Client: A loop lysine beside a hydrophobic patch marks this site on a response regulator from Hyphomicrobiales.

The target is: MPSSQPSFVIAVIDDDHDVLGSLRFLLETEGFRVRTYASGADCLSQLASWAPDCFIVDYKMAEMDGLQFAQRLHESGQLGPVILITGYPDEMIEHKAHRIGIERVVLKPHIAESLVASVRSAIADKGFPNGLRKSP

The starting minibinder, with 74 residues, is: DEEEEEEEERRLRRRLRPAGRAYQRKRRRFEEAEEEYLENPGDEEVEEFYEEQLRLAELLRSIYRRLRRFLRRQ

Structure prediction before any mutation:
């Protein structure tokens, strides 16, 4: 019998439609339900009716970048974990992300190998904040 | 057997078509950016754009390969 637990819902924000489609496909093969948004503003406008279990946002976007998006999420009272993806190994980006509460930054070359694990970790920590999950 | 392998490859290509096209588009953009970079060595904006396109092409290639492995097992 397959599990009756509902699938986690992941919001993916990136203004590159090819990246959105590829990330959706990847996450769906891992059992997640996915909603994609081409801009941070589009995502923010729809959050009043639901809350995803995790946000994945690209750093470099026109109009509203990923750090600005995360700031707006915090200002709106959304508490879901945020994963920032970036192509730039840049201490300044990581510092800014950490300052606004983003603990997870994933570099684009590592996405195929590590994004899913980062998502699972973020969701698990949401249920057990400030600590490692005790495993059997 | 070659005939069965060709049939399987056609099925995989069809199922992977959206991911394959996304990768092909990013590879083309990377090739264009590389050309501009080679013509403008030392231009910081050109170099940053080239590196960004390289990372996007590598990303989509890696996702495509992972999806192909997954679908082959299905």
């Amino acid at each position: 019998m397959p599990s009756s637990q509902p699938s986690f819902v992941i919001a993916v924000i990136d203004d590159d439609h090819d990246v959105l489609g590829s990330l959706r496909f990847l996450l769906e093969t891992e059992g997640f339900r996915v909603r994609t948004y081409a801009s941070g503003a589009d995502c923010l406008s729809q959050l009043a009716s639901w809350a995803p279990d995790c946000f994945i946002v690209d750093y470099k976007m026109a109009e509203m970048d990923g750090l600005q998006f995360a700031q707006r999420l915090h200002e709106s009272g959304q508490l879901g974990p945020v994963i920032l993806i970036t192509g730039y190994p840049d201490e300044m980006i990581e510092h800014k992300a950490h300052r606004i509460g983003i603990e997870r930054v994933v570099l684009k070359p590592h996405i195929a190998e590590s994004l899913v694990a980062s998502v699972r970790s973020a969701i698990a920590d949401k249920g057990f904040p400030n600590g490692l999950r005790k495993s059997p | 057997d070659e005939e069965e392998e060709e049939e399987e490859e056609r099925r995989l290509r069809r199922r992977l078509r959206p991911a394959g096209r996304a990768y092909q588009r990013k590879r083309r953009r990377f090739e264009e950016a590389e050309e501009e970079y080679l013509e403008n060595p030392g231009d910081e904006e050109v170099e940053e754009f080239y590196e960004e396109q390289l990372r996007l092409a590598e990303l989509l290639r890696s996702i495509y390969r992972r999806l192909r492995r997954f679908l082959r097992r299905q």

How do they meet?

Consultant: All structures and binding effects here are computed predictions, not laboratory measurements. Binder helix 1 sets A22, R25 and K26 against target D18, with K26 also reaching target D16. Helix 2 lays L59, I63, L67 and F70 along a surface that includes target V19, L26, F25 and T29. Binder L59 also touches that lysine, K108. Each round edits the best binder so far, the template.

Client: Does R55→K + L67→F give stronger predicted binding than the starting template?

Consultant: No, predicted binding weakens greatly. On helix 2, R55 hydrogen-bonds to the backbone of target G87, and L67 touches target F25. The variant has no reliable placement, so I can't separate losing arginine's guanidinium group from adding a bulky ring.

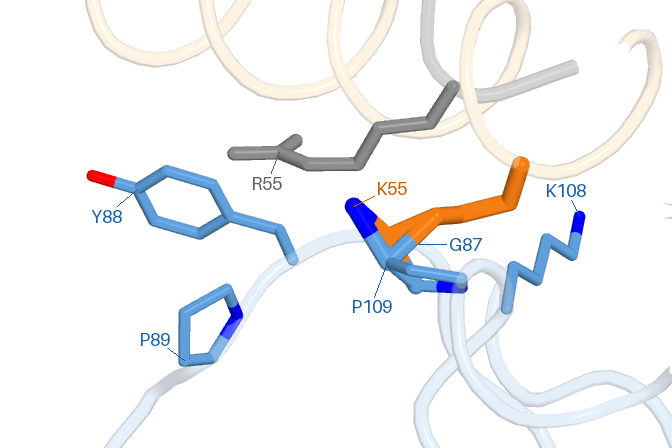
R55→K near target G87, Y88 and K108, with the old side chain gray, the new one orange and target residues blue. Each close-up shows one of several predicted models, with close polar atoms joined by dashes; the description keeps to bonds found in a majority of the models.

Client: Would E52→P + R55→K + L59→F be worth keeping?

Consultant: No, modelled binding declines sharply. The template's E52 forms a salt bridge with target K60, while R55 and L59 meet target G87 and the hydrophobic patch. No convincing complex forms after the edits. Proline could disrupt helix 2, but this round doesn't isolate it.

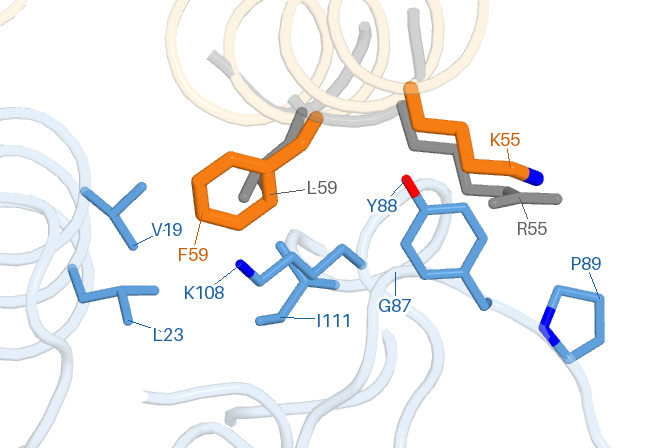
L59→F and R55→K with target V19, L23, G87, K108 and I111.

Client: Does A22→K + R25→K + F70→L strengthen or weaken the complex?

Consultant: It greatly weakens the predicted complex. Binder A22 rests against target D18, R25 pairs with that residue's charge, and F70 touches target T29. Lysines might seem suited to an acidic neighbour, yet the variant's position becomes uncertain, leaving no contacts to explain why.

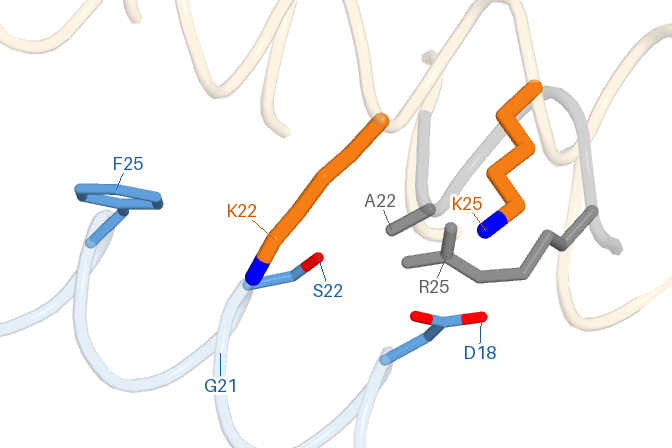
A22→K and R25→K beside target D18, G21, S22 and F25.

Client: Does K26→H + L67→M make the binder stickier?

Consultant: No, it is predicted to be far less sticky. Binder K26 bridges to target D16 and D18, which a mostly neutral histidine would probably do poorly. Methionine also changes the shape facing target F25. Without a dependable bound structure, either edit could be responsible.

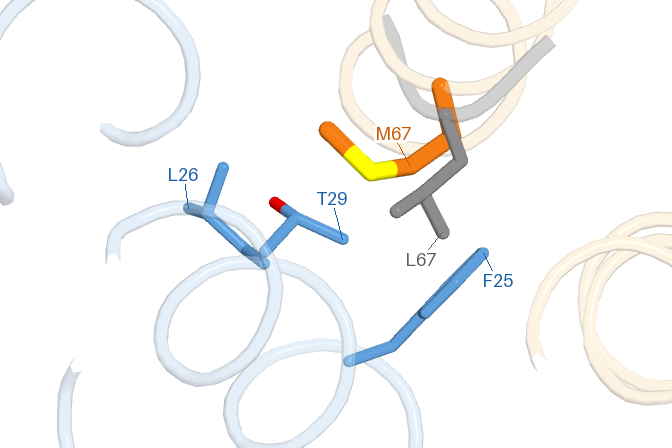
L67→M near target F25, L26 and T29.

Client: Does L67→W alone bring stronger binding than the template's?

Consultant: No, computed binding is much weaker, and the binder no longer docks convincingly. Leucine lies against target F25, and I infer that this spot poorly accommodates larger or longer side chains. That would also fit the rounds containing phenylalanine and methionine there.

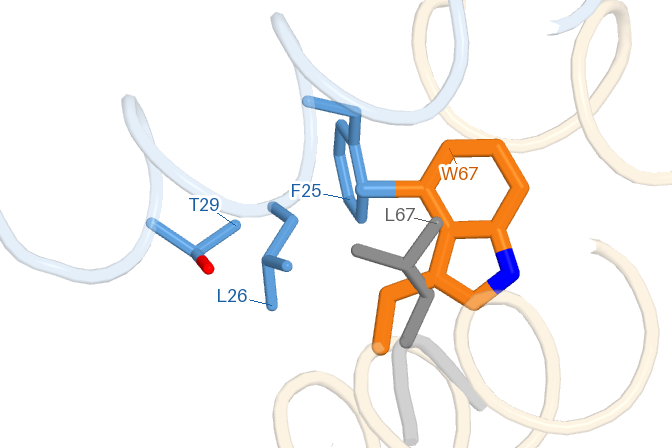
L67→W with target F25, L26 and T29.

Client: If R25→P were adopted, would it help binding?

Consultant: No, expected binding falls steeply, with no trustworthy arrangement of the pair. Proline cannot replace arginine's salt bridge to target D18, and it lacks the backbone hydrogen that a helix uses for bonding. Either loss may matter.

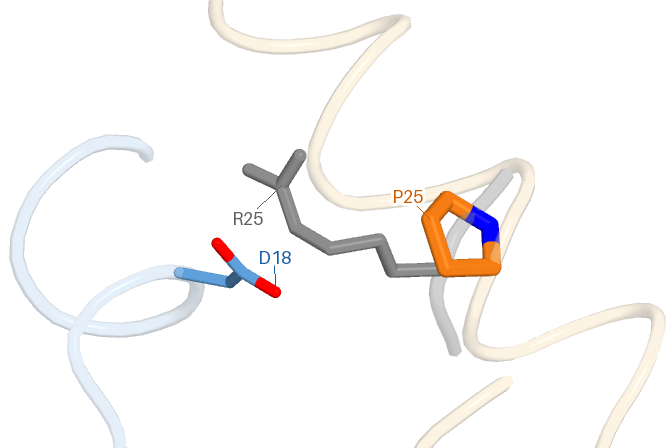
R25→P beside target D18.

Client: Does L59→F by itself strengthen or weaken the complex?

Consultant: It strengthens the modelled complex and enters the template. Leucine touches target V19, K108 and I111; phenylalanine keeps K108 and trades the others for L23, perhaps reaching further into the patch. Binder I63 also gains target L23, while R66 exchanges a backbone hydrogen bond to target A112 for a salt bridge with E113.

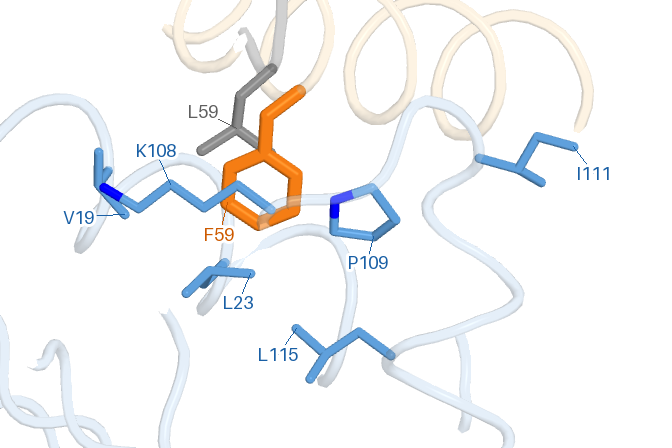
L59→F among target V19, L23, K108 and I111.

Client: Does F59→M make this new template stickier?

Consultant: Yes, it is predicted to be stickier, so M59 carries forward. Methionine retains target L23 and K108 while recovering V19 and I111. Its flexible chain plausibly combines phenylalanine's reach with leucine's fit. Binder L56 now touches target K108 and I63 meets target I111, although R66 packs less against target E113.

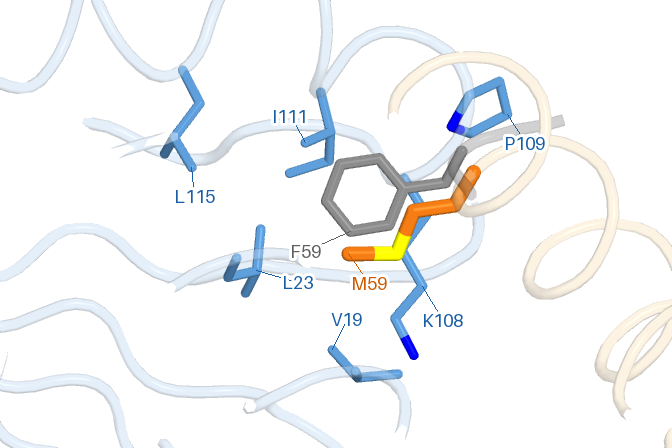
F59→M among target V19, L23, K108 and I111.

Client: Does A22→K alone improve on the template's binding?

Consultant: No, predicted binding weakens severely, and no reliable pose remains. Alanine sits directly against target D18, so there may be too little room for lysine despite its complementary charge. The earlier combination containing this edit fits that reading.

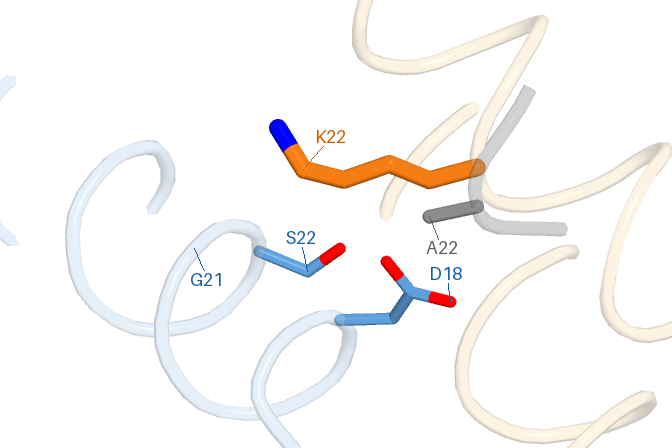
A22→K near target D18, G21 and S22.

Client: Would E48→K + L56→D be worth adopting?

Consultant: No, computed binding declines. On helix 2, K48 gives up glutamate's glancing contact with target K60 and Y88. Binder D56 replaces packing against target K108 with a salt bridge, but lies near the negative target D16. Binder K26 also loses its bridge to target D18. Repulsion may outweigh the new pairing, though neither edit is isolated.

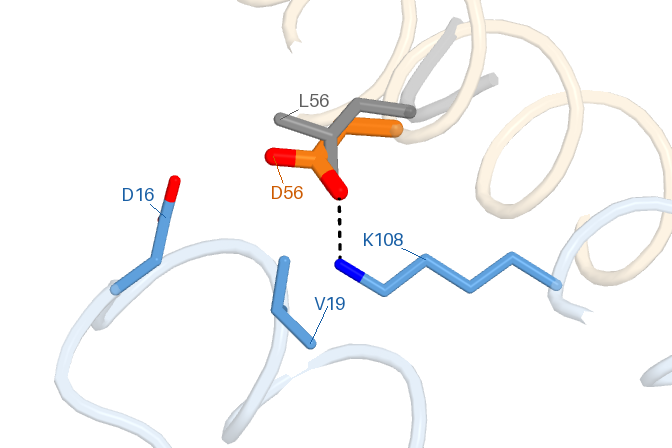
L56→D with target D16, V19 and K108.

Client: Does M59→L + I63→L strengthen or weaken the complex?

Consultant: It weakens the predicted complex drastically, leaving its geometry uncertain. Binder M59 reaches target L23, and I63 fits against target S22, L26 and I111. This variant amounts to the starting design with only I63→L. Since that design does dock, isoleucine's branching probably matters, beyond the cost of giving up methionine.

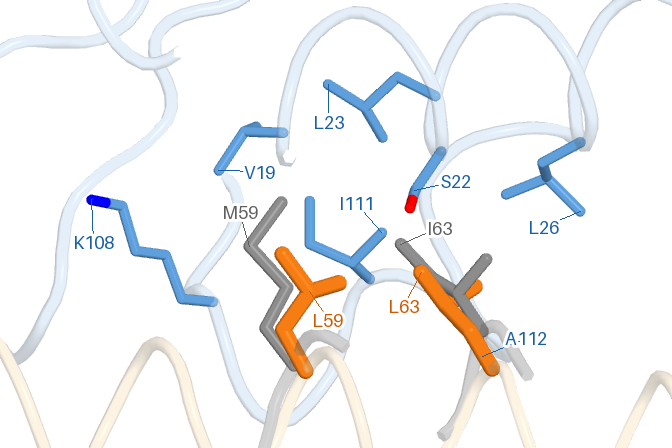
I63→L and M59→L, overlaid on the earlier design's pose, near target V19, S22, L23, L26 and I111.

Client: Does R55→F make the binder stickier?

Consultant: No, it is modelled as about equally sticky, and the template stays. The hydrogen bond to target G87 goes, while the ring keeps contact with G87 and P109 and adds Y88 and K108. The extra packing may simply offset the lost bond.

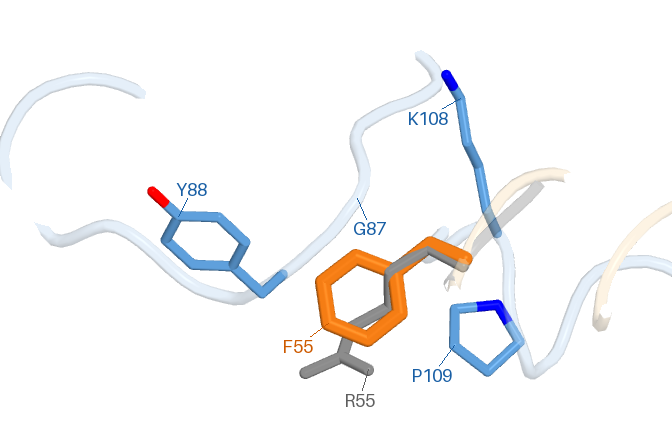
R55→F beside target G87, Y88, K108 and P109.

Client: Does R55→A + F70→V bring stronger binding than the template's?

Consultant: Yes, stronger binding is predicted, and both edits stay. Binder A55 lies against target G87, Y88 and K108, without arginine's hydrogen bond or its contact with P109. Binder V70 only grazes target T29, where phenylalanine packs fully. Smaller side chains might let helix 2 settle better, but neither edit can be credited alone.

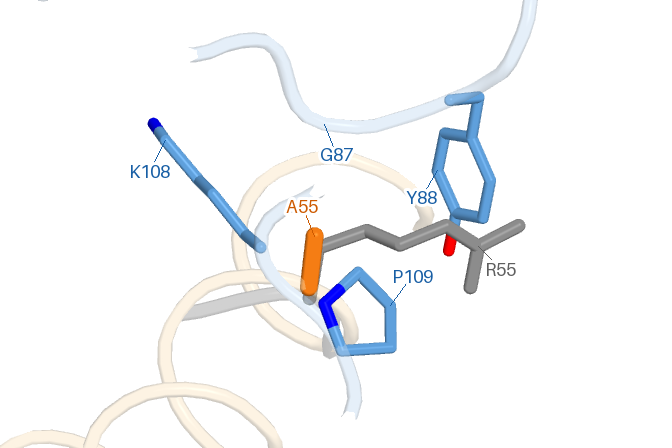
R55→A beside target G87, Y88, K108 and P109.

Client: Would K26→R + L54→R be worth keeping?

Consultant: No, expected binding drops heavily. Binder R26 preserves the bridges to target D16 and D18, while R54 loses a faint touch on target Y88. Elsewhere, binder A55, M59 and S62 lose contact with target K108, I85 and H110 respectively, though R66 regains its bond to target A112. Helix 2 may shift, but the contacts don't fully explain so large a drop.

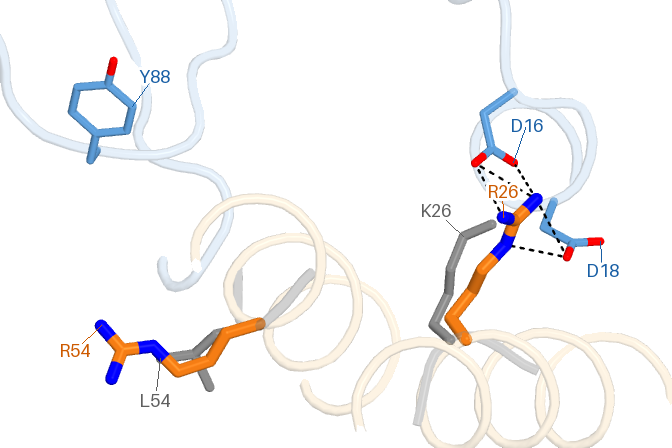
K26→R and L54→R with target D16, D18 and Y88.

Client: Does E5→A + P18→F + A19→V strengthen or weaken the complex?

Consultant: It strengthens the computed complex, and all three helix 1 edits join the template. Position 5 makes no lasting contact either way. Binder F18 covers target G21 and F25, which proline doesn't engage, and V19 firms up alanine's light touch on target S22. Binder R15 and V70 gain packing on target E28 and T29, while K26, I63 and L67 lose target D18, L23 and F25 respectively. Added hydrophobic contact and removal of a helical proline may both help; their shares are unknown.

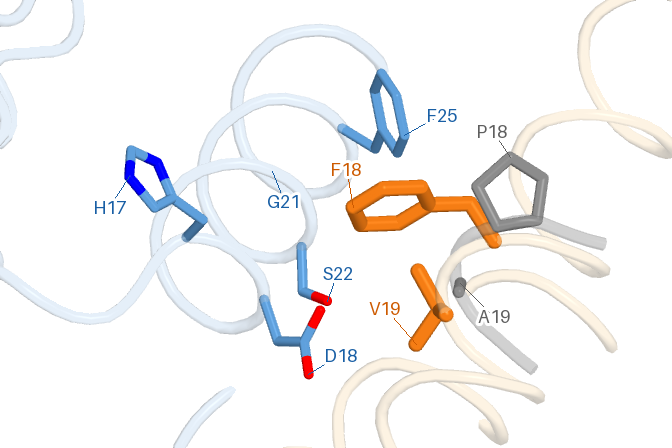
P18→F and A19→V near target G21, S22 and F25.

Client: Does R15→M + F18→V + I63→T make it stickier?

Consultant: No, it is predicted to be less sticky. Binder M15 touches target F25 and T29 but cannot bridge to E28. Binder V18 keeps target F25 and loses G21, and T63 keeps target S22 but loses L26 and I111. Binder S62 also loses its hold on target H110 and I111. Reduced packing seems to outweigh new salt bridges from binder R11 and K26.

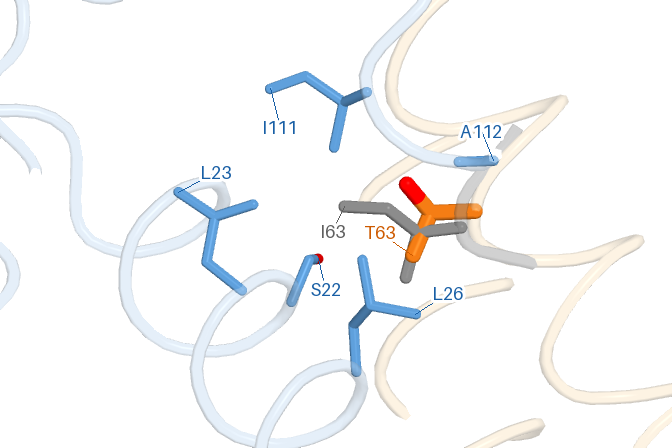
I63→T among target S22, L23, L26 and I111.

Client: Does R15→N give stronger binding than the template's?

Consultant: No, modelled binding roughly matches it, so R15 stays. Asparagine still touches target F25 but drops the salt bridge to E28. Binder F18, I63 and L67 pick up target D18, L23 and F25 respectively, so the bridge appears either dispensable or compensated.

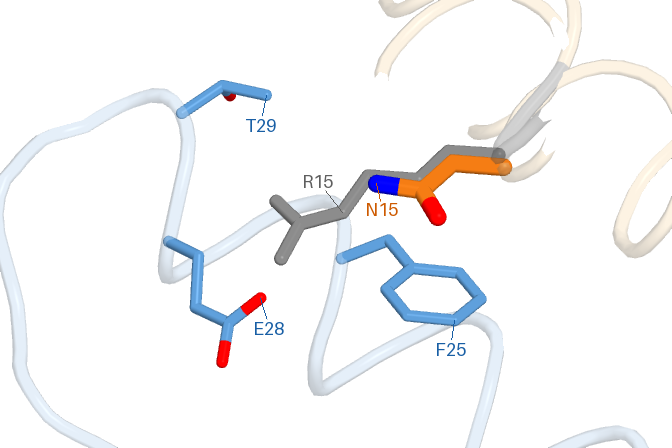
R15→N near target F25, E28 and T29.

Client: If E51→I were adopted, would it be worth keeping?

Consultant: Not especially; predicted binding barely changes, and the template stands. Both side chains lean from helix 2 onto target Y88, suggesting that charge matters little here. Among other small shifts, binder E48 gains a hydrogen bond to target Y88 and M59 loses target I85.

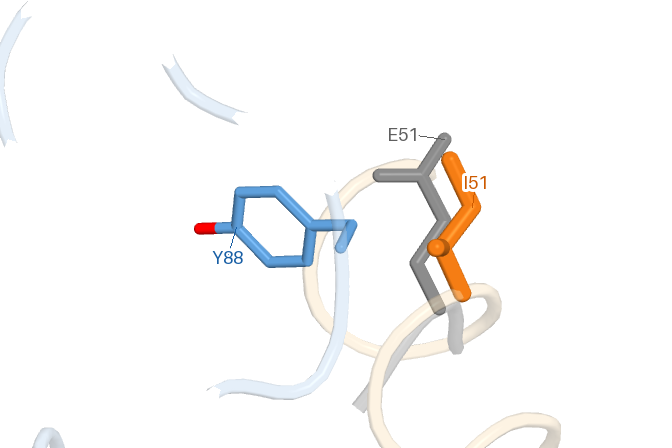
E51→I beside target Y88.

Client: Which design is best overall?

Consultant: The one carrying E5→A + P18→F + A19→V + R55→A + L59→M + F70→V. It is predicted to bind far better than the start, with a confidently modelled interface.

Its sequence is: DEEEAEEEERRLRRRLRFVGRAYQRKRRRFEEAEEEYLENPGDEEVEEFYEEQLALAEMLRSIYRRLRRVLRRQ

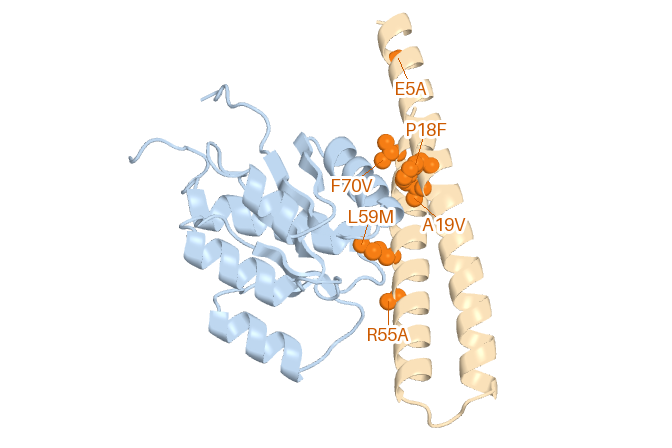
The whole final complex, with the target pale blue, the binder pale orange and side chains that differ from the start as orange spheres.

Client: What does this target want from a binder?

Consultant: The predictions favor a well-fitted hydrophobic centre on helix 2. At binder position 59, methionine beats phenylalanine, which beats leucine; it reaches target V19, L23, I85, K108 and I111. Beside it, they favor isoleucine at 63 against target S22, L26 and I111, and leucine at 67. Binder S62 hydrogen-bonds to the backbone of target I111 and A112.

They also favor small A55 with V70, and hydrophobic F18 with V19 over target G21, S22 and F25, although that evidence comes from combined edits. Around the rim, the best design keeps complementary charges: binder R25 and K26 face target D18 and D16, binder E48 and E52 face target K60, and binder R66 and R69 face target E30 and E113. Binder positions 15 and 51 each tolerate an uncharged replacement.

The predictions argue against lysine in place of the small A22, proline at 25 and tryptophan at 67. Less certainly, because the edits come in groups, they discourage replacing I63, putting an acid at 56 near target D16, and introducing arginines at 26 and 54 together.